A nanobody against the FAD assembly factor SdhE

The nanobody followed here covers a mostly helical surface of SdhE, an FAD assembly factor from Rhodobacterales. Helices from the early part of the target chain form one side of the site, and a helical stretch and loop residues near its C-terminus form the other. All structures and binding effects described here come from computation, and none has been measured at the bench.

The target sequence is: MHDEMRLRRLHMRAIRRGIKEMDLLLGHFAAARLSSLSPAELDGFETLLAENDHDIHAWATGAQAVPDAYAELMAQLLAHADGVKGSWV

The starting nanobody is: QVQLVESGGGLVQAGDSLRLSCAASGRLDSIILLGWFRQAPGKERERVASIWTLTGYTDYADSVKGRFTISRDNAKRTLYLQMNTLKPEDTAVYYCAALDKNLRDYWGQGTQVTVSS

Predicted starting complex, target first:
Amino acid sequence: MHDEMRLRRLHMRAIRRGIKEMDLLLGHFAAARLSSLSPAELDGFETLLAENDHDIHAWATGAQAVPDAYAELMAQLLAHADGVKGSWV
Amino acid sequence: QVQLVESGGGLVQAGDSLRLSCAASGRLDSIILLGWFRQAPGKERERVASIWTLTGYTDYADSVKGRFTISRDNAKRTLYLQMNTLKPEDTAVYYCAALDKNLRDYWGQGTQVTVSS
């Protein structure tokens, strides 16, 4: 069982970004998936949230190659993002 | 499955306040985001306000910031929209909506709000 306070903090960091589309993308993923991530995956998500917003956006859109350290996590995030609805912006 | 039923709409004068309610039922444990949307005749439906179920964090359309407040009562399974300082441009059908963790959305039938000048 994950620490609920940690999950809330990570979700908050995910939805307080500098790019609105990333706020929603990371926020939907966090709200839906964080509780099911392994401890190692959760640590990786926390590390990803510390990255520069423009870098995360470039990785998510394909403008830059995803670093190997984030390859599996970004794949999960992008698969989840396929269903993101713009009306919730 | 999730069912949403709005109430509280009506005819009011500019400057009045109104509170909308949305009764939610069904399997609510997978819902990650709740919101109010509105659609005026001839316009696209737009998000008015949203609230994340995990954190309680809220977001608002620029046109309603400072005038409208979204809130929820988990015990009553009810979502609210307090609308203050209403303007004629707020006239629309207001919809309660929910988004689950698989990004499937659910919508209420809508409630009409009409603000006369």

Residues are numbered sequentially along each chain, not by an antibody scheme. Each variant is made from the best design so far, called the working design, and compared with it. Mutations are always in the binder.

The first variant carries L99→P in CDR3, where the leucine rests against target H28 and W88. Predicted binding is much weaker, and the leucine stays. No reliable pose emerges, so the proline's contacts are unknown. Proline has a shorter reach and restricts the backbone, so it may both lose the packing and distort the loop.

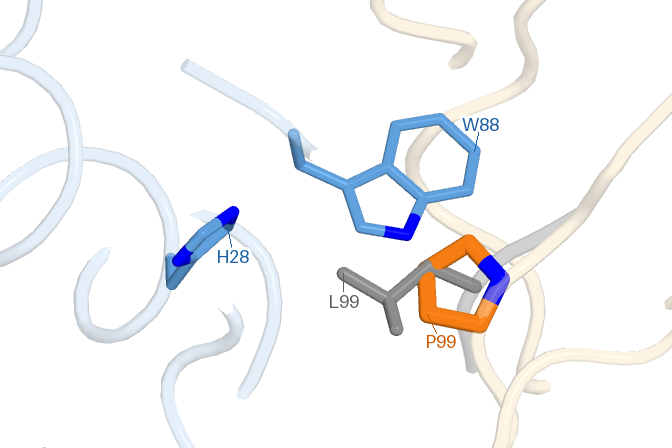
L99→P is overlaid on the earlier pose, with the old side chain in gray, the new one in orange, and target H28 and W88 in blue. Each close-up shows one of several predicted models, with close polar atoms joined by dashes; the description keeps to bonds found in a majority of the models.

Next, W52→S in CDR2 is paired with L99→V. The tryptophan lies across target H11, I15, G27, H28 and A31, while the leucine meets H28 and W88. The pair makes predicted binding far weaker and is dropped. The binder cannot be placed with confidence. Both replacements remove nonpolar bulk, a plausible cause, although their shares of the loss cannot be separated.

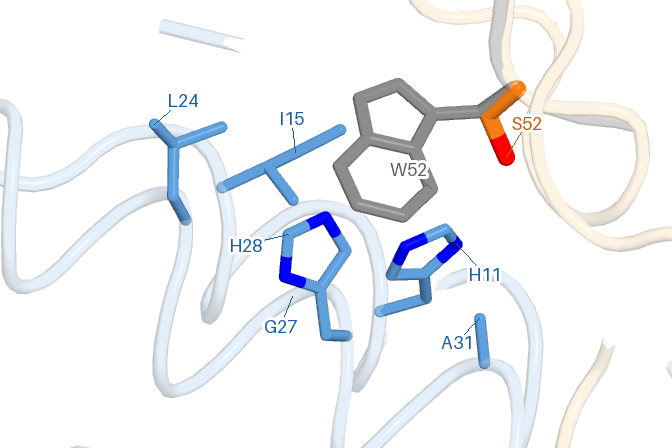
W52→S is overlaid on the earlier pose among target H11, I15, L24, G27, H28 and A31.

D105→Y changes a CDR3 aspartate that lies against target K85. Predicted binding weakens sharply, so D105 remains. The tyrosine's contacts are uncertain, but a small acidic group is a natural neighbour for lysine, and a large neutral ring probably suits that spot less well.

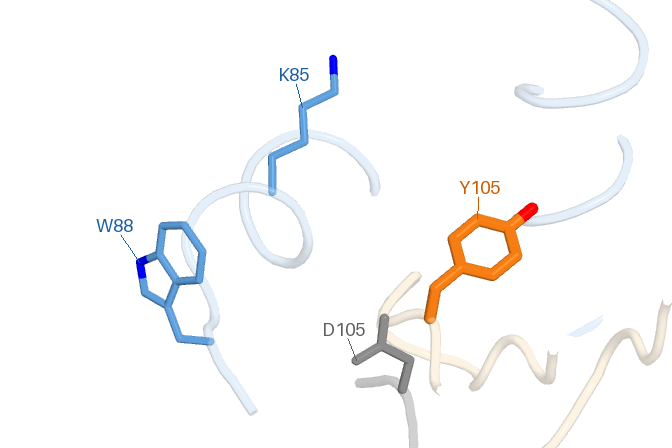
D105→Y is shown with target K85 and W88.

Another variant combines L54→Y in CDR2 with N102→Y in CDR3. L54 touches target R8 and H11 and has a backbone hydrogen bond with R8, whereas N102 only grazes target R33. Predicted binding is weaker, and neither mutation is kept. There is no dependable pose to inspect. The added rings may be hard to accommodate, but either one could be responsible.

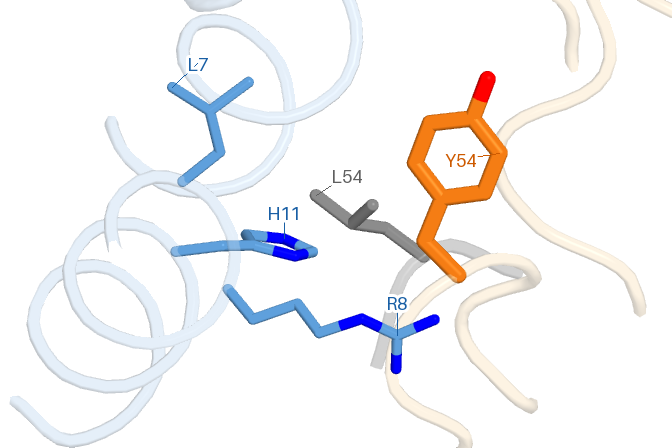
L54→Y is overlaid on the earlier pose beside target L7, R8 and H11.

R104→S replaces a CDR3 arginine that has no lasting contact with the target. Predicted binding is much stronger, and this variant becomes the working design. The serine has no lasting contact either, but the interface shifts elsewhere. Binder D105 now lies against target W88 and hydrogen bonds to it, and binder I32 reaches target A32. Binder R47 is no longer close to the like charge of target K20, although the salt bridge from binder D59 to K20 also goes, as does the contact of binder W52 with target G27.

The effect therefore seems indirect. Serine may let CDR3 settle differently, and removing a positive charge may help near a target surface that carries R8, R16 and K85. A residue can evidently matter without touching the target.

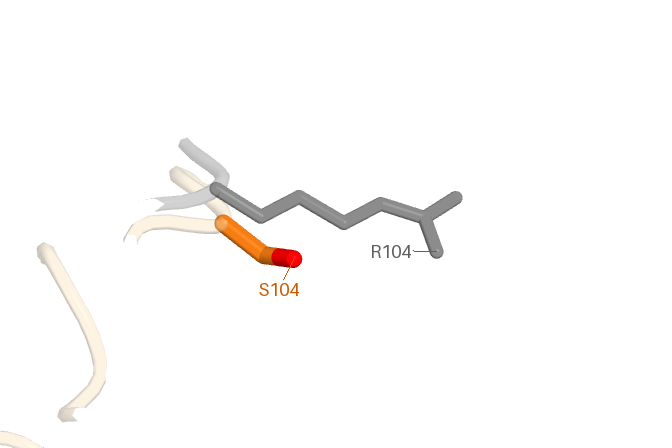
R104→S is shown with no target residue near enough to be drawn.

The neighbouring CDR2 mutations T55→S and G56→D come together. T55 sits against target H11 and M12, and G56 makes no consistent contact. The result is stronger predicted binding, and both join S104 in the working design. S55 keeps the threonine's contacts and adds a hydrogen bond to H11, while D56 finds no regular partner. The gain could come from that bond, from a negative charge in the vicinity of the target's arginines, or from a less flexible loop once glycine is gone. This variant alone cannot distinguish them.

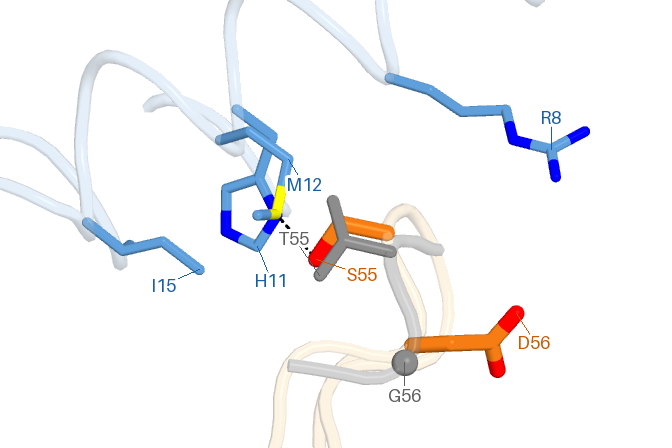
T55→S and G56→D are shown with target R8, H11, M12 and I15.

A98→I enlarges a CDR3 alanine that just brushes target W88. Predicted binding is essentially unchanged, and the working design keeps alanine. Isoleucine makes the same marginal contact, which suggests that its extra bulk adds little to the interface.

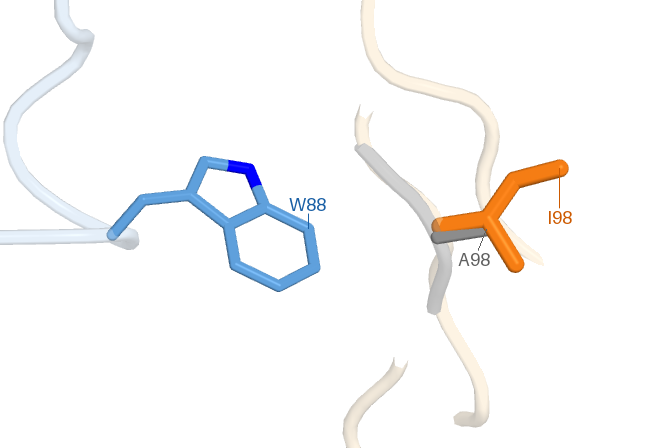
A98→I is shown beside target W88.

In CDR3, K101→I replaces a lysine that leans on target A32. This gives much weaker predicted binding and is set aside. With no trustworthy pose, the contacts do not explain the loss. Perhaps the position needs a flexible chain whose tip can stay in water, which branched, nonpolar isoleucine does not offer.

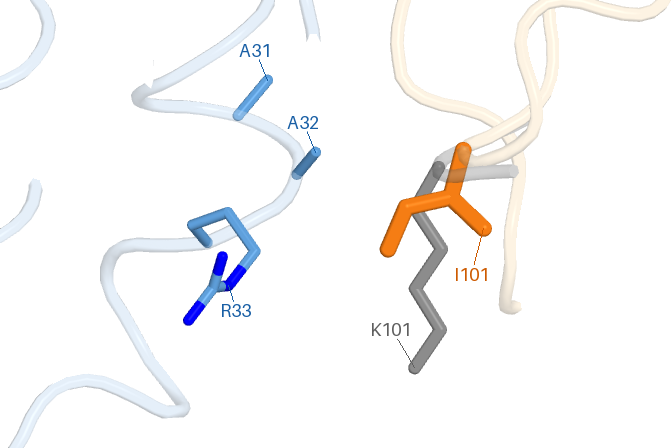
K101→I is shown with target A31, A32 and R33.

Y57→D alters the CDR2 tyrosine that covers target M12, I15 and R16. Predicted binding becomes far weaker, and tyrosine is retained. The aspartate loses those contacts and ends up near target E41, another negative charge. Binder L54 also loses target L7, and binder S55 loses target M12. Lost nonpolar cover and charge repulsion probably both contribute. Although the tyrosine touches an arginine, the acid in its place forms no salt bridge there.

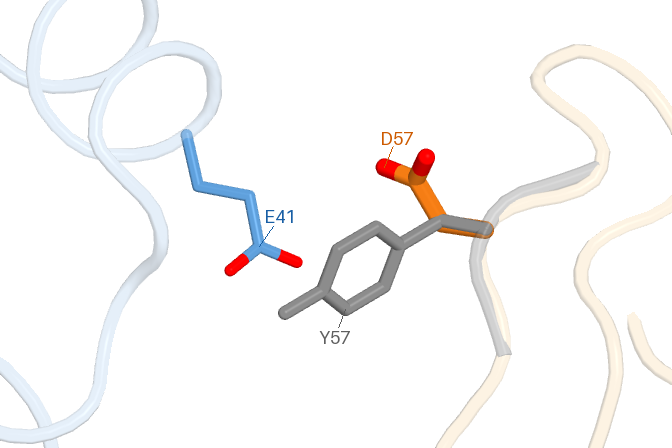
Y57→D is shown near target E41, with the old binder overlaid on the new pose.

A98→V and N102→K are tried together in CDR3. A98 skims target W88, and N102 has no persistent contact in the working design. The variant's predicted binding is much weaker, so both are discarded. V98 still only skims W88, and K102 finds no steady partner. Elsewhere, binder W52 and L103 gain target G27 and H28 respectively, while binder I32, L54 and D105 lose their packing against target A32, R8 and K85. Because isoleucine is tolerated at 98, suspicion falls on the added positive charge at 102, but that mutation is not tested alone.

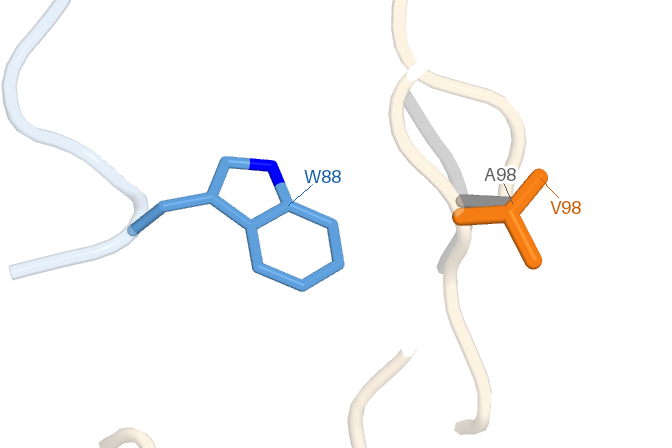
A98→V is shown next to target W88.

S55→T restores the original threonine where serine touches target H11 and M12 and hydrogen bonds to H11. Predicted binding stays about level, and S55 remains in the working design. Threonine now makes the same hydrogen bond, keeps the packing and also reaches target R8. Either small hydroxyl side chain appears to serve. Since D56 is still present, this points to G56→D as the likelier source of the earlier gain, even though the visible new bond was at 55.

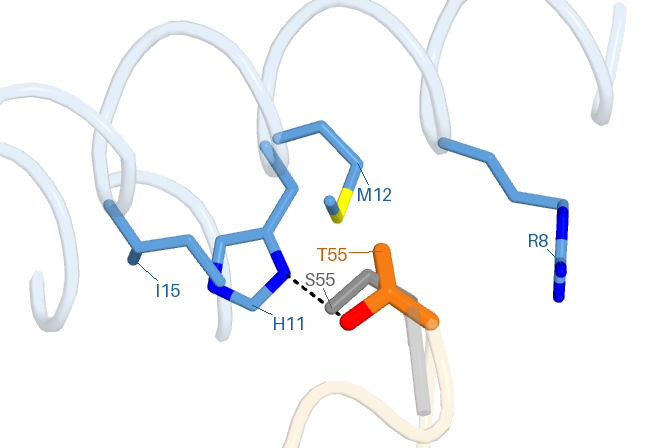
S55→T is shown among target R8, H11, M12 and I15.

A98→E puts glutamate in place of the alanine at the fringe of target W88. Much weaker predicted binding follows, and alanine stays. The complex has no well-defined pose. Size alone is an unlikely cause, given the result with isoleucine. More plausibly, a charge is poorly tolerated between binder A97 and L99, which both contact W88.

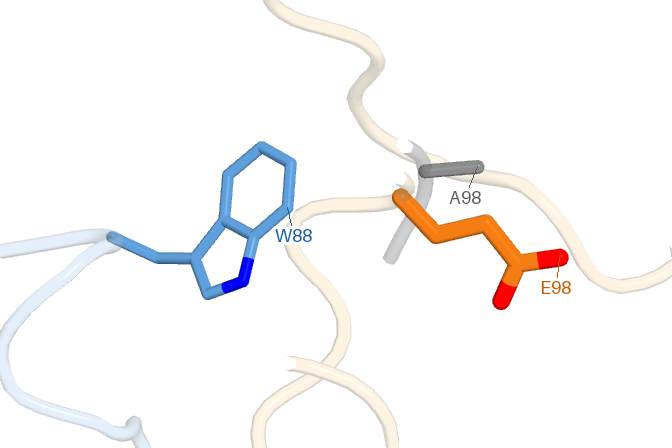
A98→E is overlaid on the earlier pose beside target W88.

L54→Q and Y57→I are combined in CDR2. The leucine lies along target L7, R8 and H11, and the tyrosine along M12, I15 and R16. Predicted binding is far weaker, and the working design is unchanged. The new contacts cannot be read reliably. Glutamine makes one position polar while isoleucine removes the broad ring from the other, and either could loosen the fit along this helix.

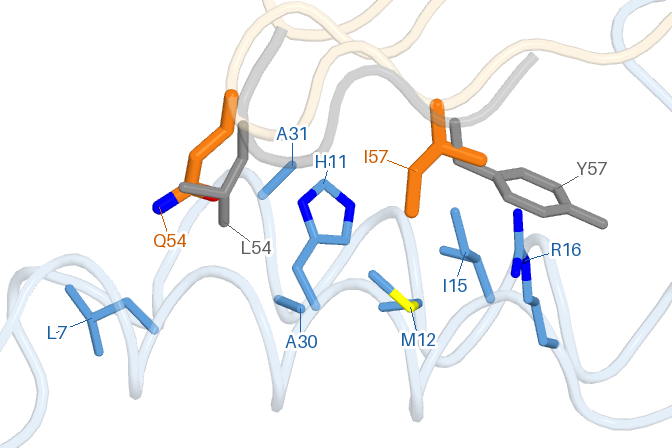
L54→Q and Y57→I are shown with target L7, H11, M12, I15, R16, A30 and A31.

L54→K changes only the leucine that meets target L7, R8 and H11. Here too predicted binding is much weaker, so leucine is kept. No convincing pose is found. Lysine would trade a compact nonpolar group for a positive charge near R8. Together with the tyrosine and glutamine variants, which are less clean tests, this suggests a preference for a medium-sized aliphatic side chain.

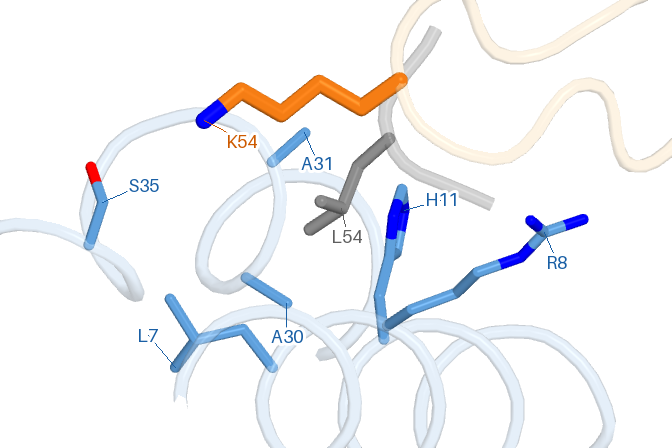
L54→K is shown with target L7, R8, H11, A30, A31 and S35.

W52→Q replaces the tryptophan that spans target H11, I15, H28 and A31. Predicted binding weakens greatly, and the mutation is not carried forward. The binder's placement is uncertain. The tryptophan's flat ring system bridges neighbouring target helices, and a narrow, polar glutamine probably cannot fill the same space.

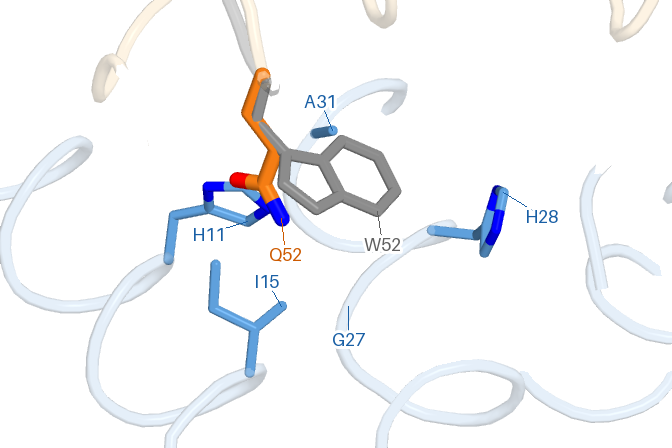
W52→Q is overlaid on the earlier pose among target H11, I15, G27, H28 and A31.

With Y57→Q, a neutral amide replaces the ring lying over target M12, I15 and R16. The outcome is far weaker predicted binding, and Y57 stays. Glutamine's contacts are unresolved. As it carries no charge, repulsion from target E41 cannot be the general explanation at this position. What the aspartate, isoleucine and glutamine variants share is the loss of the aromatic ring.

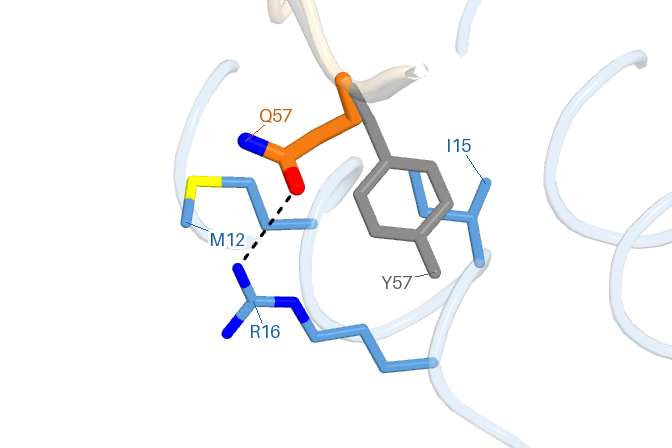
Y57→Q is shown with target M12, I15 and R16.

W52→N puts a shorter amide where tryptophan contacts target H11, I15, H28 and A31. Predicted binding is again much weaker, and tryptophan is retained. The variant settles into no reliable pose. Serine, glutamine and asparagine are all smaller and more polar than tryptophan, consistent with a need for a large nonpolar surface here.

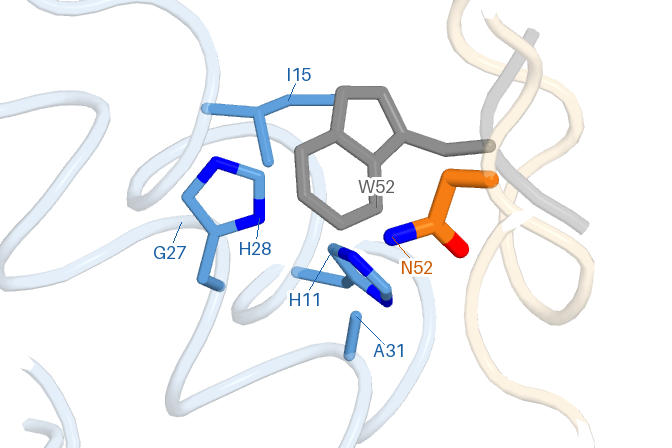
W52→N is shown among target H11, I15, G27, H28 and A31.

K101→Y exchanges the lysine beside target A32 for an aromatic residue. It leaves predicted binding much weaker, so lysine stays. No firm pose is available to explain why. Both tyrosine and isoleucine remove the charge and flexibility of lysine, so one of those properties may matter more than its modest contact suggests.

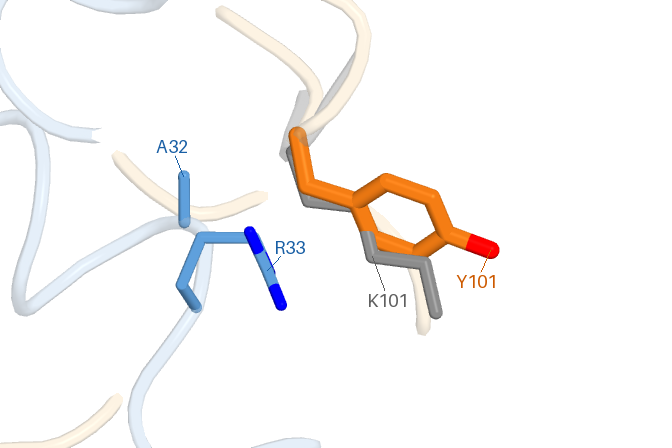
K101→Y is shown with target A32 and R33.

The best design overall carries T55→S, G56→D and R104→S. Its predicted binding is much stronger than that of the starting nanobody, and its interface is modelled with confidence.

Its sequence is: QVQLVESGGGLVQAGDSLRLSCAASGRLDSIILLGWFRQAPGKERERVASIWTLSDYTDYADSVKGRFTISRDNAKRTLYLQMNTLKPEDTAVYYCAALDKNLSDYWGQGTQVTVSS

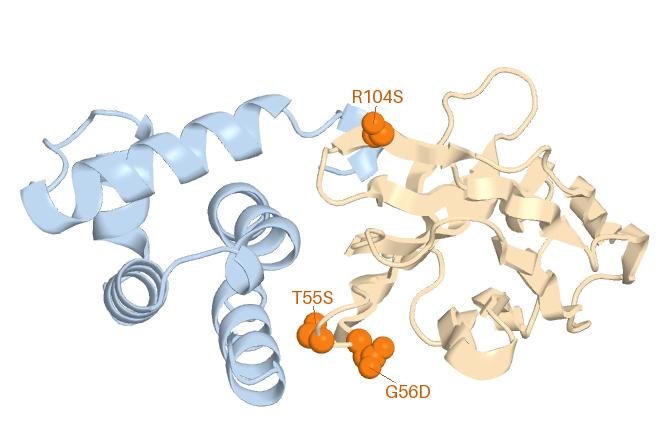
The whole final complex is shown with the target in pale blue, the binder in pale orange, and the side chains from T55→S, G56→D and R104→S as orange spheres.

Against SdhE, the predictions favor a binder that covers the early helices with large nonpolar side chains from CDR2. That means tryptophan at 52 across target H11, I15, H28 and A31, leucine at 54 against L7, R8 and H11, and tyrosine at 57 over M12, I15 and R16. Either serine or threonine at 55 can hydrogen bond to target H11. Nearby, binder I32 and K101 meet target A32, with lysine favored over the isoleucine and tyrosine tried at 101.

At the other side of the site, the modelled interface surrounds target W88 with binder L33, F37, A97 and L99. Aspartate is favored at binder position 105, where it hydrogen bonds to W88 and, in the final model, forms a salt bridge with target K85. Binder L103 covers target H80, G83 and V84. From the framework, F37 and W107 touch target S87, and R47 hydrogen bonds to the backbone of target V89. Of these binder positions only 99 and 105 are mutated, so the roles of the rest are inferred from the structure alone.

Away from direct contact, the predictions favor serine over arginine at 104, probably aspartate at 56, and a nonpolar alanine or isoleucine at 98. They argue against small or polar replacements at 52 and 57, lysine at 54 and possibly 102, glutamate at 98, proline at 99 and tyrosine at 105. Making the binder less positive appears to help predicted binding only where the change leaves the packing side chains and their surroundings intact.